Side-chain replacements in a minibinder against a PepSY domain-containing protein

The target was a PepSY domain-containing protein from the TACK group.

Target sequence: MIEAAVSSWEDAKKLILRETERRLDGRVEDYWVDSIRLEQHKDGDIWIVRLKTILKKGFSKEGYLISAKIDSVSGEVKEFEAKPAR

Starting minibinder: SVALYVNFRALAELIKRLRGSSLDEVREAVRRFFEPVVEQARGSPLLAARQLKGIADEDGLYEGVPPGRREAQREAAREAAEEVLRRVLASQ

Predicted starting complex, target first:
């Protein structure tokens, strides 16, 4: 049995939401999951998470489309992309 | 290879389209939605069950459903998703 730091889609979602707040220096006020994918690789499984978020940053609210990859075993965020949403 | 793929946007759109349908129609449509998802996980059924648990409970899926119907439609969708997962596990 292999223990993984990120063992469910919900864990992956929560991790990326927290990472979004940290990297974009804001508070997630709302979010919508677009898709979640688990890819199997020889070196371990990778979560791929796509979200839309509304971040509160001081007096403004900003929408972002988030795409991220997570190493399921370590919990390391391997890739993280945020694009402004309209 | 892809072990799990859930398109939440497509599922939310499906659920919204079914907001006026019978709960049996909701169950059937959700079963059909998840059948290919769990087929991809056939080689890893215990992993699939763990990874897919609770997906139908994601609140954003039901934003397009009138508030008075959301709980009933969520329950129907959850029942259908769990049925598909159970069938995958039984095929071990």
């Amino acid at each position: 049995m292999i223990e993984a730091a990120v063992s469910s889609w919900e864990d992956a979602k929560k991790l990326i939401l927290r990472e979004t707040e940290r990297r974009l220096d804001g508070r997630v006020e709302d979010y919508w999951v677009d898709s979640i994918r688990l890819e199997q690789h020889k070196d371990g499984d990778i979560w791929i998470v796509r979200l839309k978020t509304i971040l509160k940053k001081g007096f403004s609210k900003e929408g972002y489309l988030i795409s991220a990859k997570i190493d399921s075993v370590s919990g390391e965020v391997k890739e993280f992309e945020a694009k402004p949403a309209r | 290879s892809v072990a799990l793929y859930v398109n939440f946007r497509a599922l939310a759109e499906l659920i919204k389209r079914l907001r006026g349908s019978s709960l049996d129609e909701v169950r059937e449509a959700v079963r059909r939605f998840f059948e290919p998802v769990v087929e991809q996980a056939r080689g890893s059924p215990l992993l699939a069950a763990r990874q897919l648990k609770g997906i139908a409970d994601e609140d954003g899926l039901y934003e397009g459903v009138p508030p008075g119907r959301r709980e009933a439609q969520r329950e129907a969708a959850r029942e259908a998703a769990e049925e598909v997962l159970r069938r995958v596990l039984a095929s071990q």

All structures and binding effects described here were computed, and none was measured.

The first mutant of the binder was P45→R/E63→S. P45 had no lasting target contact, whereas E63 lay against target W32 and hydrogen-bonded to it. Predicted binding was far weaker, so the starting design remained the template, the best design so far. No reliable binding mode emerged. Serine may have been too short to cover the tryptophan, although removing the proline could also have mattered.

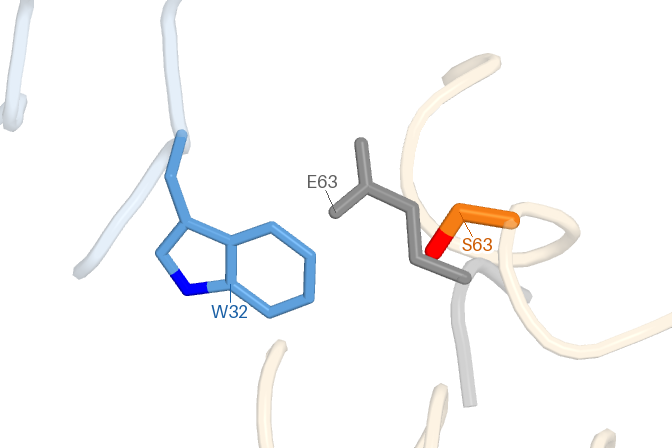
E63→S beside target W32, with the old side chain in gray, the new one in orange and target residues in blue. Here and below, any dashes link polar atoms that lie close in one sampled model; the discussion ignores those that don't recur across predictions.

E35→L/Q73→K altered the binder's second and fourth helices, at positions without persistent target contacts. The pair was predicted to stabilize the complex and was carried into the template. Neither new residue engaged the target, so contacts did not explain the gain. The higher net charge may have suited the target's acidic residues.

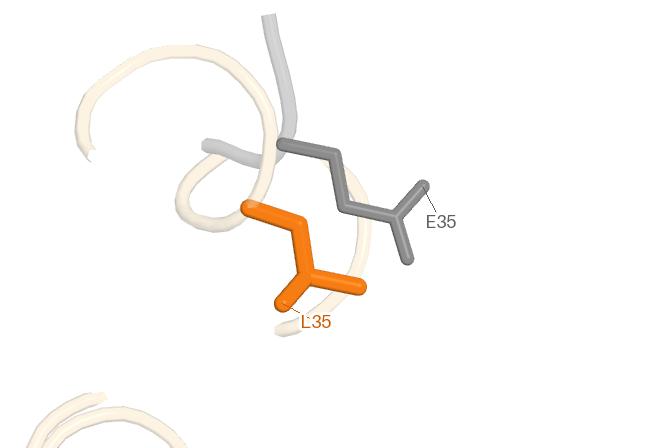
E35→L, with no target residue near enough to draw.

In N7→D/K53→L, the original asparagine grazed target D34 and S35, while the lysine had no steady partner in this template. The mutant came out far behind in the prediction and could not be placed with confidence. Repulsion between the new aspartate and target D34 was a plausible cause, though the replacements were not separated.

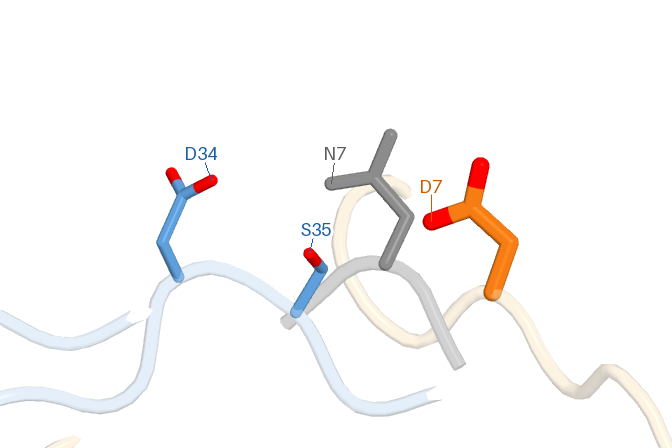
N7→D near target D34 and S35, overlaid on the template's pose.

S44→A/E58→D changed two binder loop residues. S44 made no sustained contact, but E58 rested against target W9, Y31 and V33, formed a salt bridge with K13 and hydrogen-bonded to Y31. The combination was computed to be strongly unfavorable, and its placement was uncertain. Aspartate keeps the charge but is one methylene shorter, and perhaps could not reach all these partners at once.

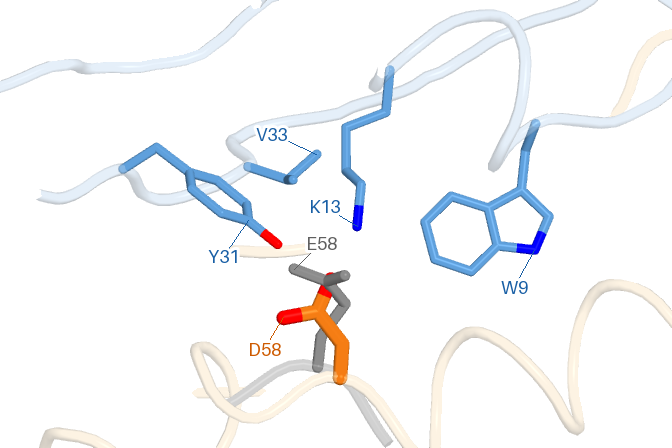
E58→D among target W9, K13, Y31 and V33, overlaid on the template's pose.

L23→P/P45→R involved two helical binder positions that did not regularly touch the target. It was predicted to destabilize the complex greatly and gave no dependable pose. Proline lacks the backbone amide hydrogen used in helical hydrogen bonding and may have distorted the second helix. P45→R, shared with the first mutant, was also suspect.

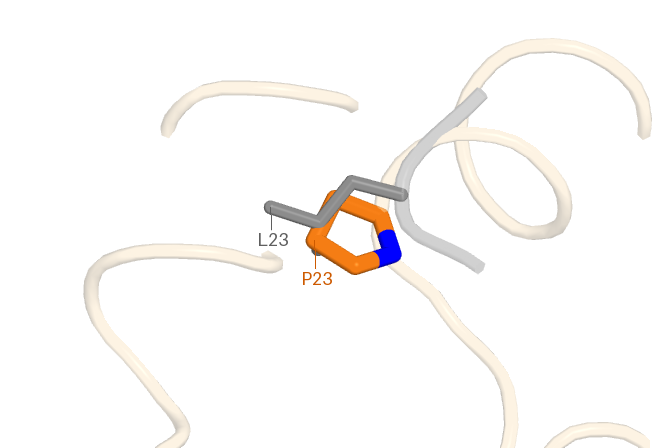
L23→P overlaid on the template's pose, with no target residue within drawing range.

S21→A/E58→D paired a replacement at a non-contacting loop serine with the shortening of the glutamate that met target W9, K13, Y31 and V33. Predicted binding fell sharply, and no trustworthy arrangement was found. A similar result with a different accompanying replacement pointed toward D58 as the cause.

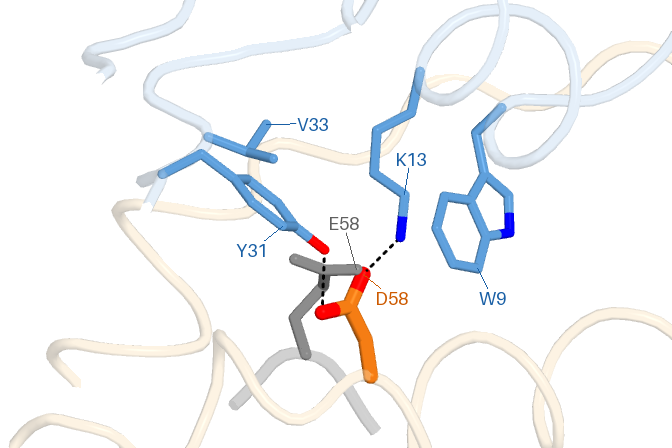
E58→D with target W9, K13, Y31 and V33.

In A3→S/L46→D, the alanine belonged to the binder's first strand, where it shared a backbone hydrogen bond with target L38 and nestled against L38 and Q40. L46 had no stable target contact. The prediction put this mutant far behind the template, without a convincing pose. Serine can make the same backbone bond, so the cost may have come from its polar hydroxyl, or from aspartate unsettling the third helix.

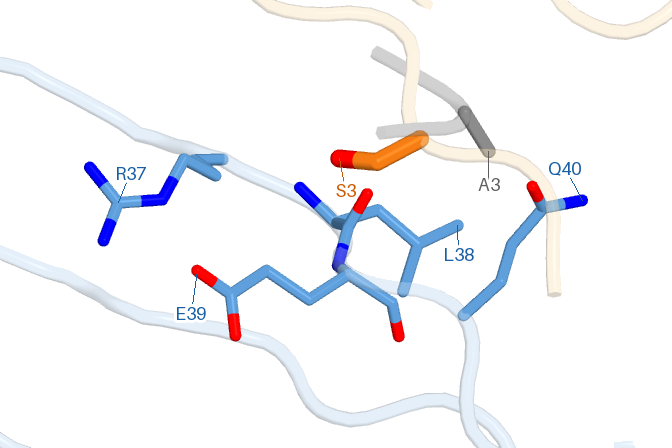
A3→S beside target R37, L38, E39 and Q40, overlaid on the template's pose.

E58→V/G60→D replaced the glutamate paired with target K13 and Y31, together with a glycine that brushed target W32. Computed binding was much weaker, and the binder's position was unresolved. Valine can form neither the salt bridge nor the side-chain hydrogen bond, and losing glycine may also have strained the loop.

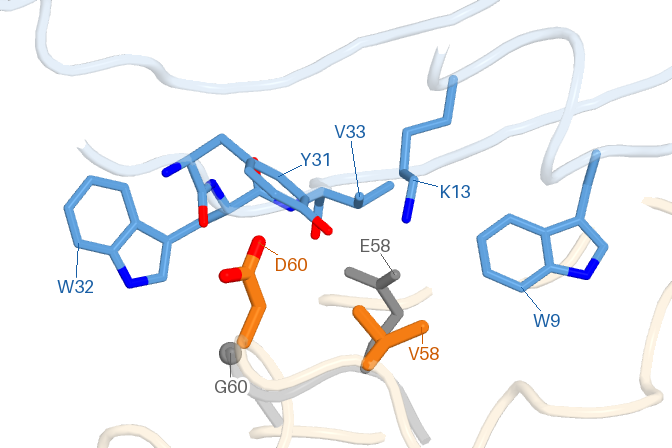
E58→V/G60→D near target W9, K13, Y31, W32 and V33, overlaid on the template's pose.

E58→Q/E63→D made conservative changes to the glutamates facing target K13 and W32, respectively. These were computed to be highly unfavorable. Q58 retained only its contact with target V33, and D63 no longer held W32. Binder A12 and L61 now leaned on W32, while binder Q51 stopped packing against target W9. Since glutamine matches glutamate in length, charge probably mattered at position 58, although the shortened residue 63 may have shared responsibility.

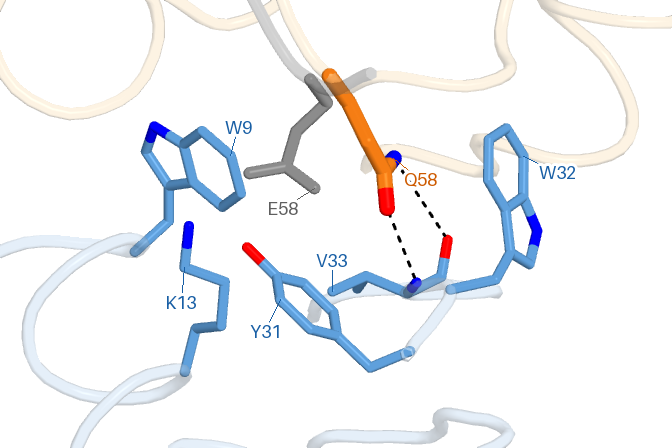
E58→Q among target W9, K13, Y31, W32 and V33.

F8→Y/Q51→D changed two binder residues that met target W9. F8 also contacted the target's V33 through I36 and made a backbone hydrogen bond to D34, while Q51 hydrogen-bonded to the W9 backbone. A large destabilization was predicted, with no credible docking. The tyrosine hydroxyl may have fitted poorly in this largely nonpolar site, and aspartate lacks glutamine's reach and its hydrogen-bond donor.

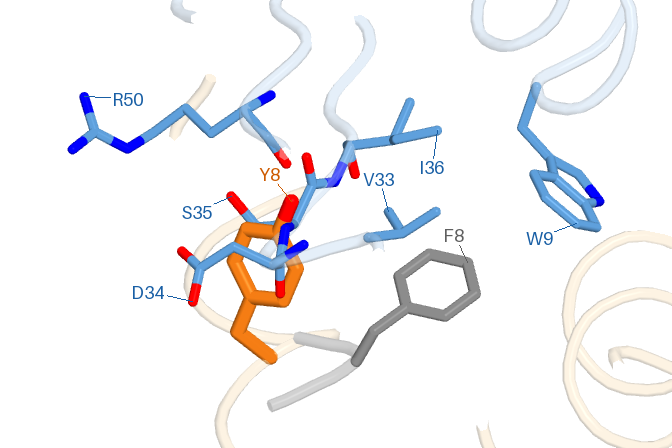
F8→Y beside target W9, V33, D34, S35, I36 and R50, overlaid on the template's pose.

In R42→G/E63→M, the arginine had only skimmed target Q40, and the glutamate was the hydrogen-bonding partner of target W32. The mutant finished well behind in the prediction. Neither new residue kept a steady contact, and binder E58 ceased to pack against target Y31. A long nonpolar side chain apparently could not substitute for E63, though the added flexibility of glycine was another possible cause.

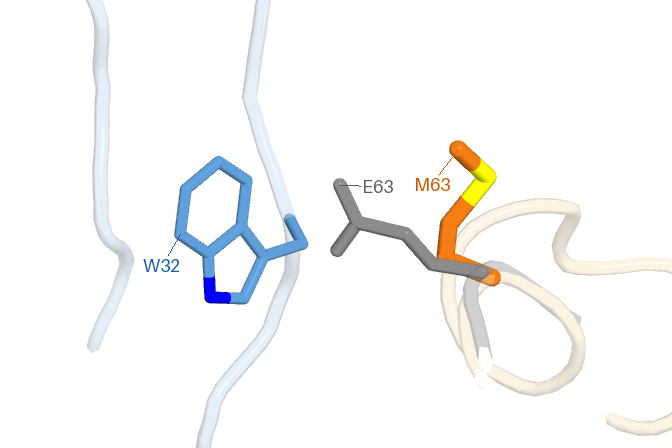
E63→M next to target W32.

P36→R/E75→R placed arginines in the binder's second and fourth helices, replacing residues with no regular target partner. Predicted binding was stronger, and both replacements joined L35 and K73 in the template. The arginines made no lasting contacts either. Removing a helical proline or raising the net charge may have helped indirectly, but neither replacement could be credited alone.

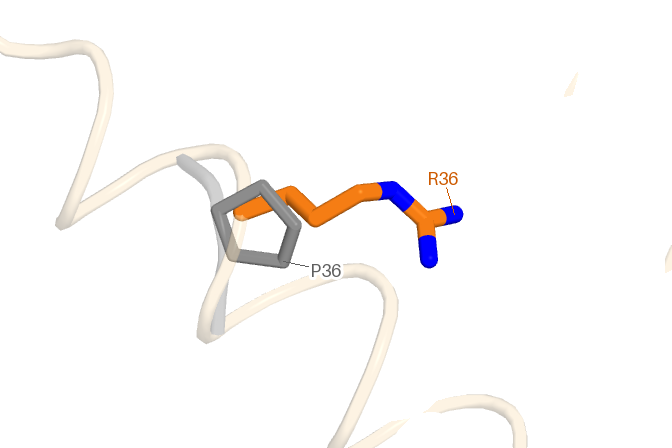
P36→R, with no target residue close enough to show.

K53→L/E79→R concerned two helical binder residues that were not steadily engaged with the target. Predicted binding was essentially unchanged, and the template was kept. The new residues also made no firm contacts, while binder E58 lost its contact with target V33. The tolerance of L53 here suggested that N7→D had caused the earlier loss. It also indicated that added positive charge did not always help.

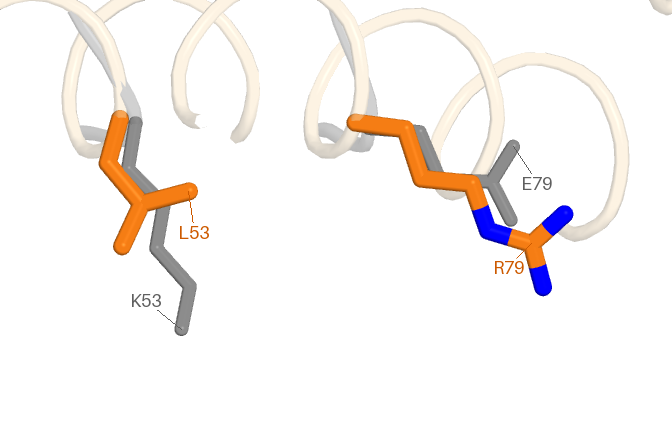
K53→L/E79→R, with no target residue in drawing range.

E58→D/L89→E shortened the glutamate lying against target W9, K13, Y31 and V33, and replaced a non-contacting leucine near the binder's C-terminus. It was predicted to destabilize the complex severely. D58 kept the salt bridge to target K13 and the contact with W9, but lost Y31 and V33. Binder R9 also lost its backbone hydrogen bond to target D34, and binder Q51 its packing on target W9. Charge alone thus appeared insufficient at position 58, although E89 may have contributed.

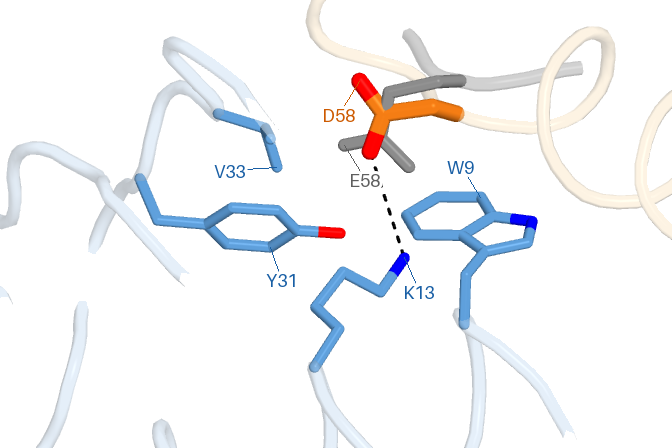
E58→D surrounded by target W9, K13, Y31 and V33.

S21→A/R50→E changed a loop serine and a third-helix arginine of the binder, neither in sustained contact with the target. The mutant came out about level in the prediction and was not adopted. Both positions stayed disengaged. This tolerance of A21 further implicated D58 in the result for S21→A/E58→D.

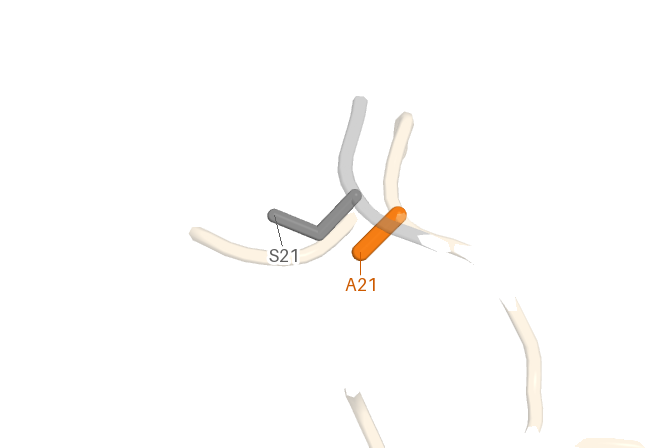
S21→A, with no target residue near enough to appear.

S44→A/L89→E combined replacements at two binder positions without stable target contacts. It was computed to be unfavorable. A44 just reached target Q40, E89 made no lasting contact, and binder V6, F8 and L47 gained packing against target I36, D34 and L38, respectively. However, binder V2 and Q51 lost their packing on target R37 and W9, and binder R9 its backbone bond to D34. The losses at R9 and Q51 recurred in both E89 mutants, hinting at an indirect effect of that replacement.

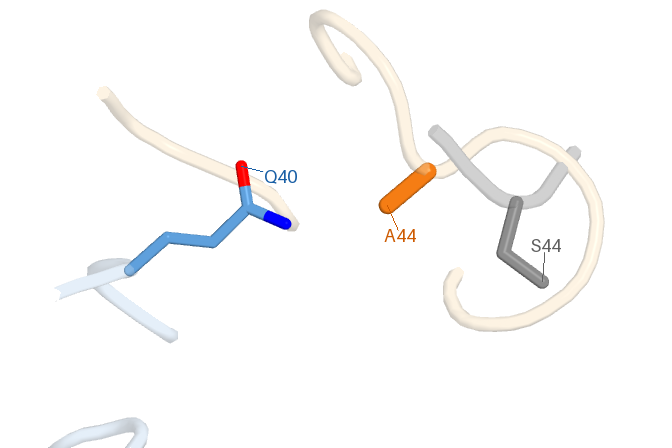
S44→A near target Q40.

The best design overall carried E35→L/P36→R/Q73→K/E75→R. It came out far ahead of the starting design in the prediction and had a confidently modelled interface, although none of its replacements steadily touched the target.

Final minibinder: SVALYVNFRALAELIKRLRGSSLDEVREAVRRFFLRVVEQARGSPLLAARQLKGIADEDGLYEGVPPGRREAKRRAAREAAEEVLRRVLASQ

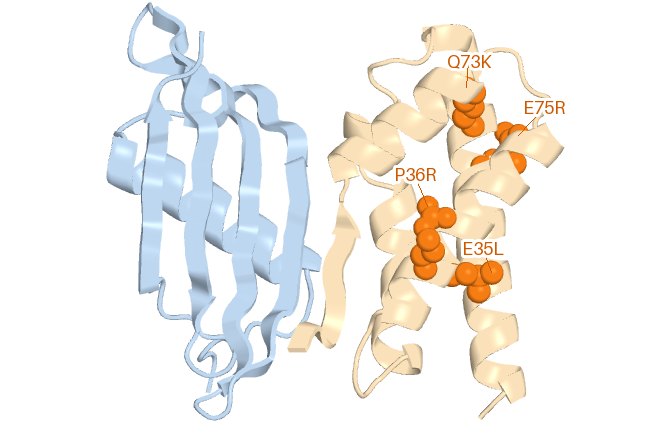
The final complex, with the target in pale blue, the binder in pale orange and side chains differing from the start as orange spheres.

Taken together, the predictions favored a binder whose N-terminal segment paired with the target's strand, through backbone hydrogen bonds from S1, A3, L4, V6, F8 and R9 to target Q40, L38, I36 and D34. Along this segment, binder V2 and Y5 lay against target R37, L4 met W47, and R9 formed a salt bridge with D34. Target W9 was covered by binder F8, Q51, I55 and E58. The preferred side chains appeared to be a small nonpolar one at position 3, phenylalanine at 8 and a long neutral amide at 51. The evidence was strongest for glutamate at 58, whose length and charge suited target Y31 and K13 together, followed by glutamate at 63 against target W32.

The predictions disfavored shortening or neutralizing either glutamate, and they cast doubt on an acid at binder position 7 beside target D34, on proline at 23, on arginine at 45 and on acids at 46 or 89. Because every mutant carried two replacements, these assignments remained inferences. The computed gains came from leaving the contact residues intact and altering the second and fourth helices.